The target was polyprenyl synthetase from Myxococcia.

Target sequence: MYVARNKDTRRMAQGQMNLDSWMADVRRQVDLLLERFFEAKAKEAEALSPRAIDLVTEVKHLTMRGGKRLRPIVTAAAFRAAHGPGPVGATFEVGASLELLQTYLLIHDDWMDEDVERRGGPAVHYAFQQKHDHAHLGASLGILAGDLASTFSWELFLDGQFPEGCRHDANVLFVKIQKEVFAGQQLDLMADEDVERMHDLKTGSYTTRGPAELGGLLANADEKAMRALHDWSTPLGVAFQLRDDLLSTFGSAQETGKPGDDLRHGKHNAVIGAFRKRAPDDAALAVVDAVWGRPHASDEAVAAATVVLAEAKADVEARLSILADDAMTALTSGPFDDEAKQMLEEVTRRLTDRGS

Starting minibinder sequence: MRKLNRRQILELEYFIRYLMAYIPEMSLEEFYEKFSEFDDLEDVFDFVEDEVGDDYELNLYYEYLLPRYTLDEFLYVLKNE

Folding the sequences together gives this model.
Amino acid sequence: MYVARNKDTRRMAQGQMNLDSWMADVRRQVDLLLERFFEAKAKEAEALSPRAIDLVTEVKHLTMRGGKRLRPIVTAAAFRAAHGPGPVGATFEVGASLELLQTYLLIHDDWMDEDVERRGGPAVHYAFQQKHDHAHLGASLGILAGDLASTFSWELFLDGQFPEGCRHDANVLFVKIQKEVFAGQQLDLMADEDVERMHDLKTGSYTTRGPAELGGLLANADEKAMRALHDWSTPLGVAFQLRDDLLSTFGSAQETGKPGDDLRHGKHNAVIGAFRKRAPDDAALAVVDAVWGRPHASDEAVAAATVVLAEAKADVEARLSILADDAMTALTSGPFDDEAKQMLEEVTRRLTDRGS
Amino acid sequence: MRKLNRRQILELEYFIRYLMAYIPEMSLEEFYEKFSEFDDLEDVFDFVEDEVGDDYELNLYYEYLLPRYTLDEFLYVLKNE
């Protein structure tokens, strides 16, 4: 029974939404969900064996040791913009599933990339290597921890509150997201020159496009809304990763604290791609080569490299702006009301860091 | 009181998470003790509205949960958190 407490006059539109507060509330609620989830999984693992707790513990540590919860936020925003029935809380299992998907990918990526650190702590394979003083056992337990995180992602996804007619399409989409990520990771490992395709598949697929489309399915959105969410989120995902490449190359006071991370790690990111496309002279190449893939390159050498990368930076910034405009155009052309457009435009600005 | 299936439990847990996020000064035990004194689920929403104010998501919880669940069902899920 629908009970109206003076709510027959429901507000059609609000003024500006305080997106920062709303995003913080989404993060808080997803973190509460994840804490409860891991508590339950630890008890289940203990019932199998005291040793089985270790995998759950490392999956939990990585998952809870950071993250802005962007996938849950995009999912919840898409659901609300498509007028999903009921409260946004109905999206949080799907959002948490995407967080566990990320944890799975990060655990395996860190082994594949020979990284020993993630989010300010040891990579999972390395944590086990140190705990057991055994490199092969560490790698093996890292593989299993990633597999377990993937299983946890599906476990949470099964609790997704999809409308009855949307379950099959949701499962197909979740499978598609993962296949796109694997293809993107393959392109990244092989240093494929098409950096934007790699960013679209490896990162965009599960950071913006997948979450937006899952939010639409949770809302039982029609085909026009689903197409608009796709067309909004696809360029947004690449723009987001171009912004990350800029930050990881040139730094910022807020996030990295240290310019040059991608340079020292030899990452084939968009800035390096743009630099090489400009056919730089030998002097510029030598400046960049002095830091490229050199973990111990000095801060002075990194600073010199960022100077010669200035034109590539501008190229990437221009491309980012075009992609952000494409995302905005998809919203304007889409079937969303003014309040929904304003919310998704603000999400776009936050993910692309385009300033006021 | 009927036995709630997993979907129904999750729907009530969404509101519990909302309470924890928006009224962080109260523990789950304090929510249970206070709400146990109420006559129905609408009294819970009146209390929460007094604490949180006119919130769009709270109004959606009200419209969704009130016709579907009783206070006793909500208290059961709350107690077993």

All structures and changes in binding described here were predicted by computation, not measured.

The first variant carried Phe45Ile, in the binder's third helix, where the phenylalanine had no lasting contact with the target. This substitution tended to worsen predicted binding, so the starting design remained the current lead. The variant could not be placed on the target with confidence, leaving no contacts to explain the loss. Phe45 may have supported the binder's own fold.

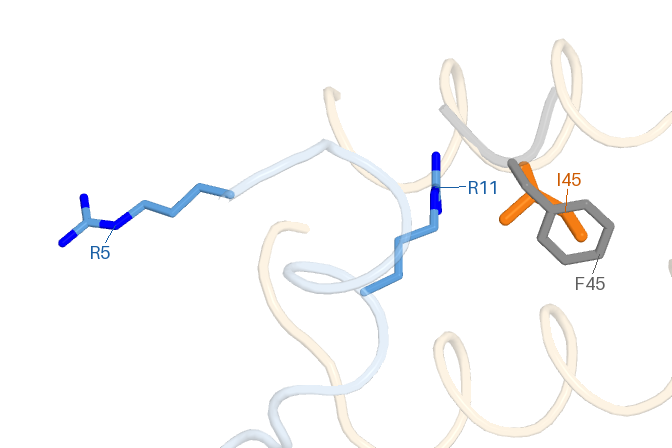
Phe45Ile is shown with the old side chain in gray, the new one in orange, and target Arg5 and Arg11 in blue. Each close-up shows one of several predicted models, with close polar atoms joined by dashes; the text counts only contacts that most of the models share.

Tyr22Asn + Glu81Tyr altered the binder's first helix and its C-terminal residue. Tyr22 had rested against target Asp25 and hydrogen-bonded to it, while Glu81 had formed a salt bridge with target Arg36. The pair was predicted to be strongly affinity-enhancing, and this variant became the current lead. Asn22 kept the hydrogen bond with less bulk, and Tyr81 lay against Arg36 while hydrogen-bonding to it through the backbone. Binder Glu13 also gained a salt bridge to Arg36, and binder Arg17 reached target Leu32. A better fit along the first helix was plausible, but neither substitution could be credited alone.

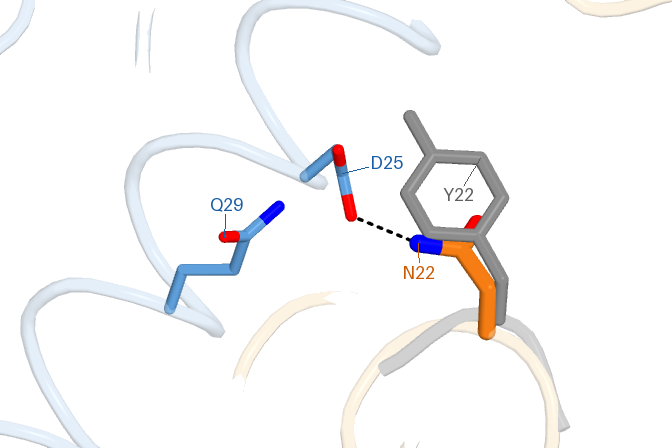
Tyr22Asn is shown with target Asp25 and Gln29.

Asn59Trp + Tyr81Glu replaced a fourth-helix asparagine that hydrogen-bonded to target Arg5 and the terminal tyrosine lying against target Arg36. When both were put into the binder, predicted affinity fell, and the lead was retained. Trp59 contacted target Met12, Ala13 and Gln14, and Glu81 recovered its salt bridge. The binder shifted, gaining some contacts but losing the packing of its Arg7 and Leu10 against target Gln161 and Asp159, respectively, and the salt bridge from its Glu13. Either substitution could have caused the decline.

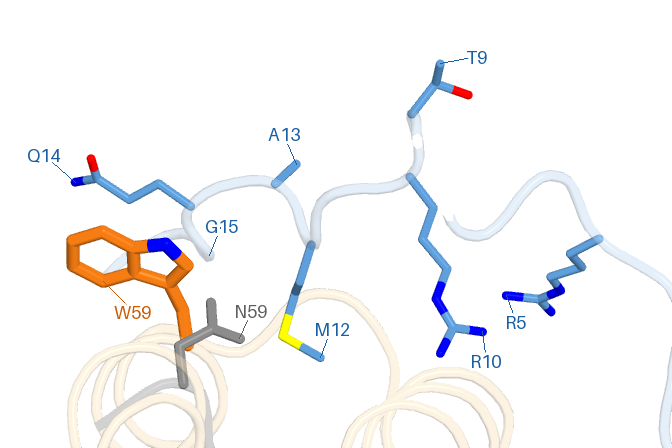
Asn59Trp is shown with target Arg5, Met12, Ala13, Gln14 and their neighbors.

Glu49Tyr removed a third-helix carboxylate that had paired with target Arg5. Applied to the current lead, it yielded a binder predicted to be about equivalent, and was not kept. The binder moved, and the ring settled against target Arg10 and Arg11, perhaps compensating for the lost salt bridge.

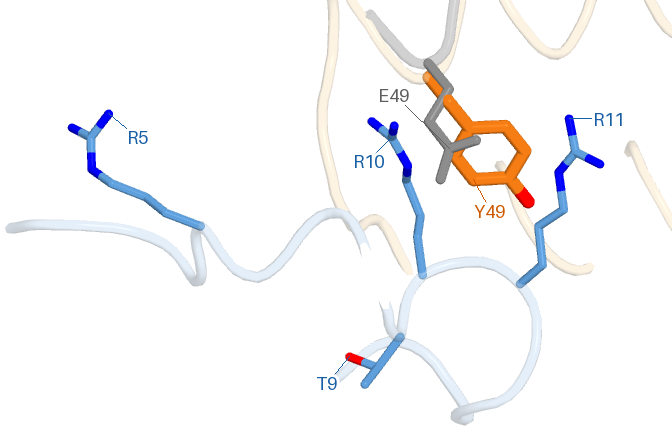
Glu49Tyr is shown with target Arg5, Thr9, Arg10 and Arg11.

Pro24Asp + Tyr62Gln changed a loop proline with no regular target partner and a fourth-helix tyrosine that leaned on target Arg5. The prediction for a binder taking on both was essentially no change in binding, so the lead stood. Neither new residue engaged the target steadily. In a shifted pose, binder Leu10 met target Glu93 and binder Glu57 met target Trp22, while binder Glu49 lost its salt bridge to Arg5. These Arg5 contacts thus appeared replaceable.

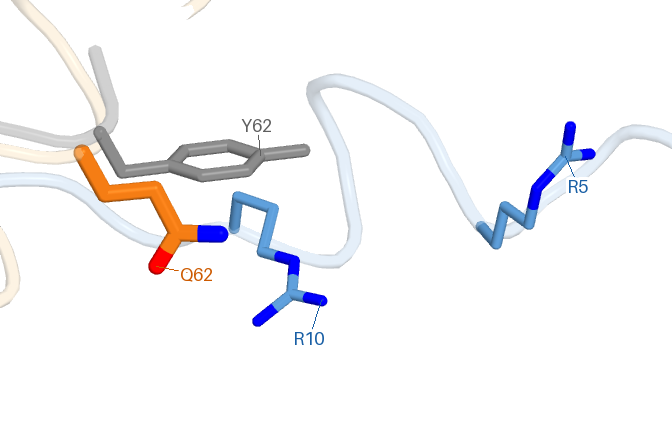
Tyr62Gln is shown with target Arg5 and Arg10.

Consider next Leu10Tyr, at a first-helix position where leucine lay against target Asp159 and Gln161. It tended to leave predicted binding alone and was not carried forward. Tyr10 kept both partners, reached target Glu93 and hydrogen-bonded to Asp159. However, Gln161 lost its hydrogen bond from binder Arg7 and its packing with binder Tyr14, so gains and losses may have canceled.

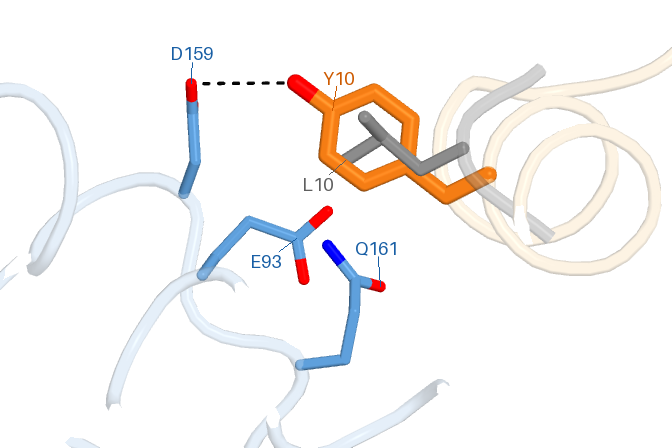
Leu10Tyr is shown with target Glu93, Asp159 and Gln161.

Glu57Lys reversed a charge in the fourth helix. The glutamate had formed a salt bridge with target Arg80 and hydrogen bonds with target Trp22 and the backbone of target Val88. The substitution was computed to be severely affinity-reducing and was discarded. No reliable pose emerged. Lysine probably suited the site poorly because its ammonium group could not accept those hydrogen bonds and would have repelled Arg80.

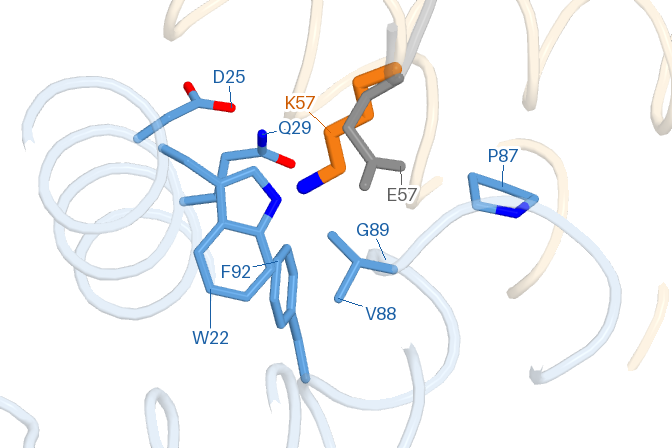
Glu57Lys is laid onto the earlier design's pose, with target Trp22, Pro87, Val88 and nearby residues.

Ala21Tyr enlarged a first-helix residue that sat against target Arg28. With tyrosine in place, predicted affinity fell sharply, and the lead kept its alanine. The ring contacted Arg28 and target Asp25, but neighboring binder Asn22 lost its hydrogen bond to Asp25. The helices probably approached too closely here to accommodate a bulky side chain without cost.

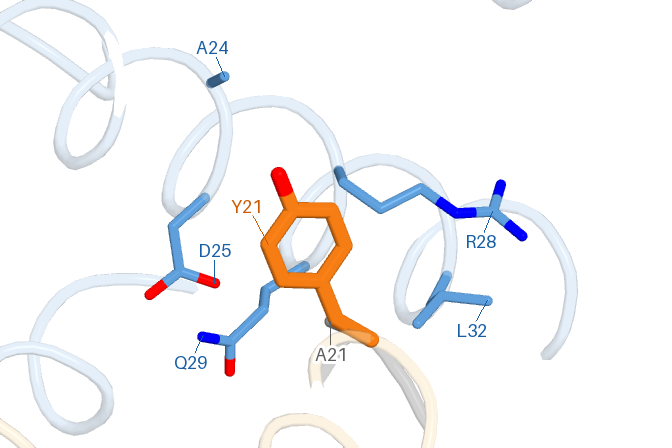
Ala21Tyr is shown with target Ala24, Asp25, Arg28, Gln29 and Leu32.

Arg7Lys + Asp55Glu preserved the charge at both positions. In the first helix, Arg7 had touched and hydrogen-bonded to target Gln161, whereas loop residue Asp55 had no consistent target contact. Together the substitutions yielded a binder modelled as comparable to the current lead, and neither was retained. The pose shifted, Lys7 only grazed Gln161, and Glu55 found no steady partner. The hydrogen bond from Arg7 therefore seemed dispensable.

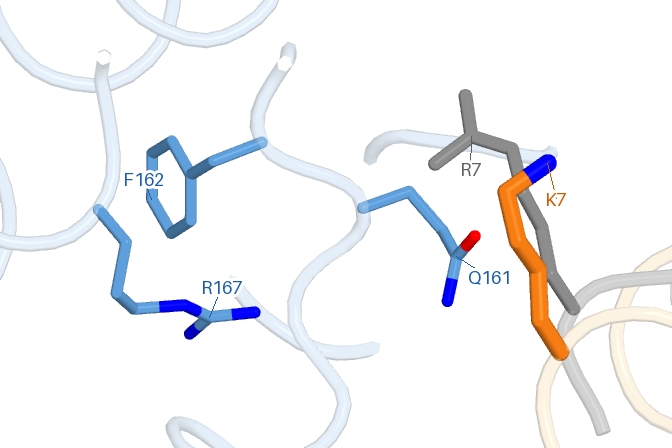
Arg7Lys is shown with target Gln161, Phe162 and Arg167.

Leu10Lys placed a positive charge where leucine had contacted target Asp159 and Gln161. The predicted result was an improvement in binding, and the variant became the current lead. Lys10 preserved both contacts and added a salt bridge to target Glu93. As the binder shifted, its Arg17, Glu57 and Tyr64 gained packing with target Gln29, Trp22 and Pro85, respectively. Arg17 gave up its own salt bridge to Glu93, and target Arg36 lost its polar links to binder Glu13 and Tyr81. Lysine probably suited this acidic patch because it offered both a hydrocarbon stem and a charge that leucine and tyrosine lacked.

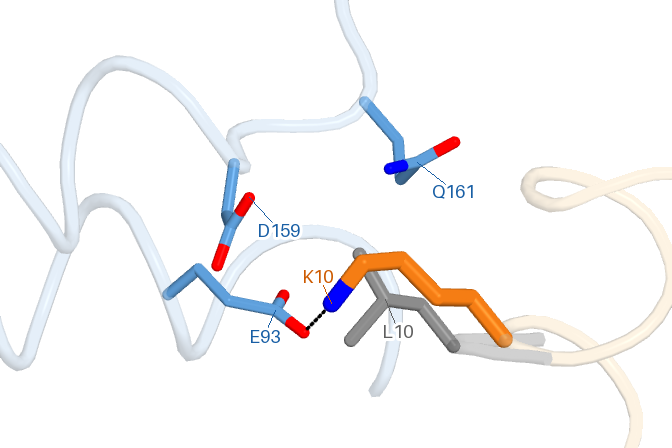
Leu10Lys is shown with target Glu93, Asp159 and Gln161.

Consider Arg17Ala, which shortened a first-helix side chain lying across target Gln29, Leu32 and Leu33. It greatly worsened predicted binding and was set aside. Alanine merely brushed Gln29 and Leu32 and no longer reached Leu33, suggesting that a methyl group left this largely hydrophobic surface poorly covered.

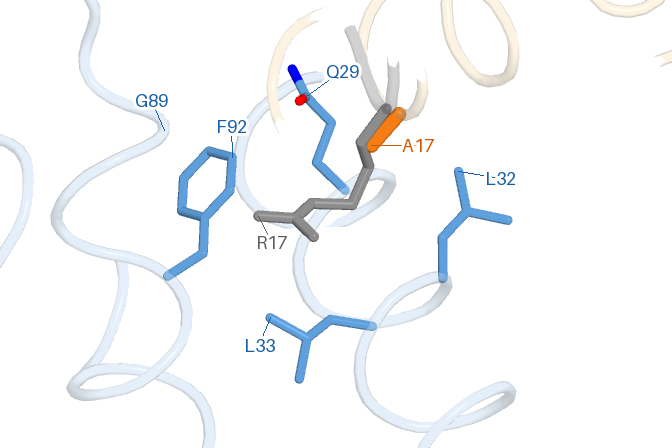
Arg17Ala is shown with target Gln29, Leu32, Leu33, Gly89 and Phe92.

Arg17Glu + Glu49Phe replaced the same arginine, spanning target Gln29, Leu32 and Leu33, along with a third-helix glutamate that had no stable target contact in this lead. The combination was predicted to be strongly affinity-reducing, and the lead was unchanged. Glu17 made only a glancing contact with Gln29, while Phe49 met target Arg11. Among other changes, binder Glu57 lost its hydrogen bond to the backbone of target Val88. A carboxylate was probably a poor match for the leucines, although its effect was not isolated.

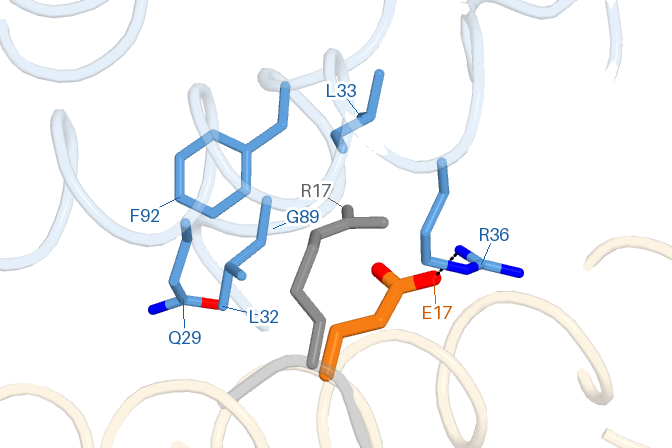
Arg17Glu is shown with target Gln29, Leu32, Leu33, Arg36, Gly89 and Phe92.

Tyr18Thr removed a first-helix ring that rested on target Gln29. When threonine was put there, computed affinity dropped steeply, so tyrosine stayed. Thr18 hydrogen-bonded to Gln29, but in the fourth helix Glu57 lost its hydrogen bond to target Val88, and Leu60 and Tyr64 lost contact with target Pro87 and Pro85, respectively. The ring may have helped seat the whole binder in a way that a small polar group could not.

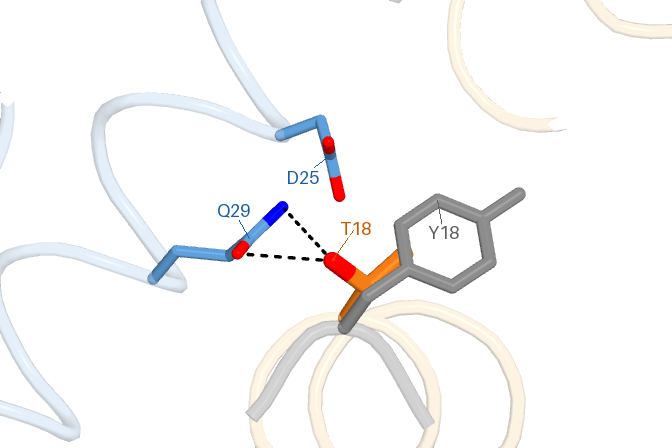
Tyr18Thr is shown with target Asp25 and Gln29.

Asp54Pro changed a loop residue that hydrogen-bonded to the backbone of target Gly15. Applied to the current lead, it gave about the same predicted binding and was not adopted. Proline scarcely reached Gly15, and binder Leu60 exchanged target Pro87 for target Arg80. The lost hydrogen bond apparently contributed little.

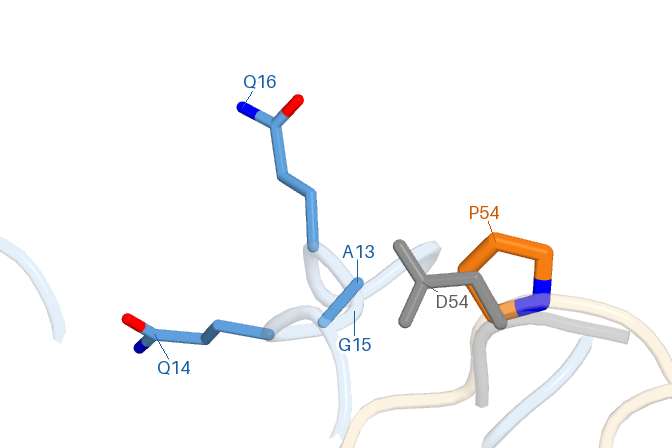
Asp54Pro is shown with target Ala13, Gln14, Gly15 and Gln16.

Asp46Glu lengthened a third-helix side chain that had no persistent contact with the target. The modelled result was no appreciable change in binding, and the lead stood. Glu46 and binder Tyr62 both reached target Tyr2, while binder Lys10 lost its packing against target Asp159. Extra contact with the target's N-terminal segment seemed to offer little net benefit.

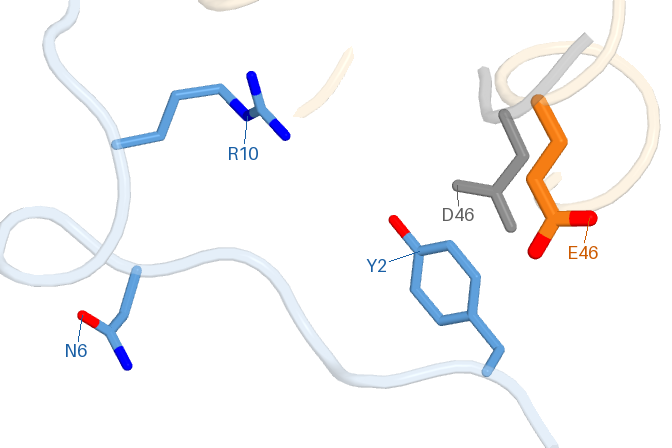
Asp46Glu is shown with target Tyr2, Asn6 and Arg10.

Consider Arg17Ile, which put a branched, uncharged side chain where arginine lay over target Gln29, Leu32 and Leu33. It tended to improve predicted binding, and the variant became the current lead. Ile17 kept the same partners, and binder Lys10 gained packing against target Glu93. Taken with the alanine and glutamate variants, this suggested that the site favored nonpolar bulk. Arginine had probably supplied that through its stem, whereas isoleucine did so without bringing a charge near the leucines.

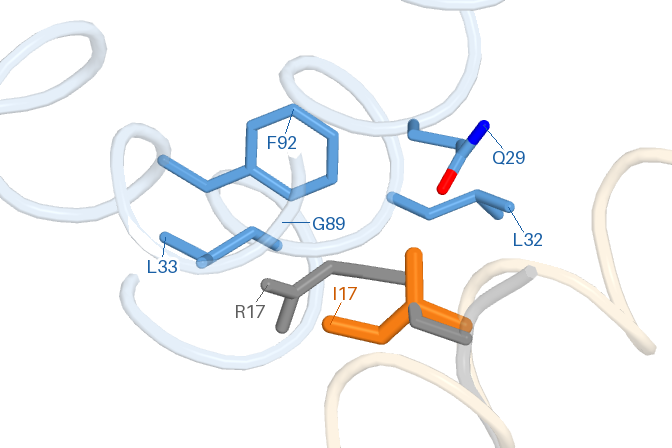
Arg17Ile is shown with target Gln29, Leu32, Leu33, Gly89 and Phe92.

The best design overall carried Leu10Lys + Arg17Ile + Tyr22Asn + Glu81Tyr. It was predicted to bind far better than the starting design, and its interface was modelled with confidence.

Final sequence: MRKLNRRQIKELEYFIIYLMANIPEMSLEEFYEKFSEFDDLEDVFDFVEDEVGDDYELNLYYEYLLPRYTLDEFLYVLKNY

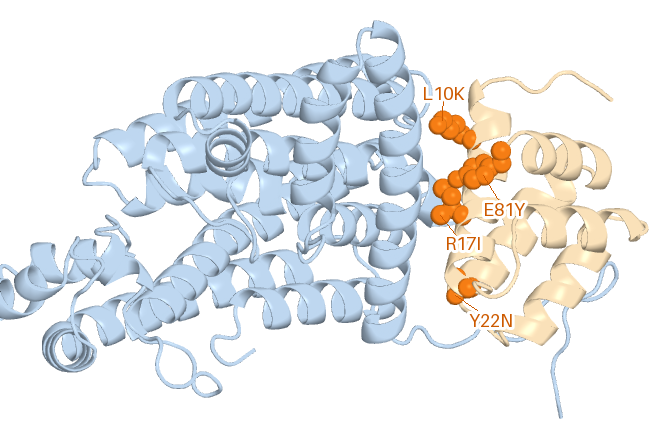
The final complex is shown with the target in pale blue, the binder in pale orange, and the side chains that differ from the start as orange spheres.

The predictions favored an interface carried by the binder's first and fourth helices. In the first, they favored lysine at position 10, facing target Glu93 beside binder Tyr14, and a substantial hydrophobic side chain at position 17, covering target Leu32 and Leu33. They also preferred tyrosine at position 18, against target Gln29, and a small residue at position 21, against target Arg28. Binder Asn22 and Tyr81, facing target Asp25 and Arg36, were supported only as a pair. In the fourth helix, the predictions favored glutamate at position 57 to engage target Trp22, Arg80 and the Val88 backbone, while binder Leu60, Tyr61 and Tyr64 covered the target loop around Pro87.

The changes to avoid, by the same predictions, were a positive charge at binder position 57, a large ring at 21, a small side chain at 17 or 18, probably an acid at 17, and isoleucine in place of Phe45. Variants that added contacts with the target's N-terminal segment brought no predicted gain.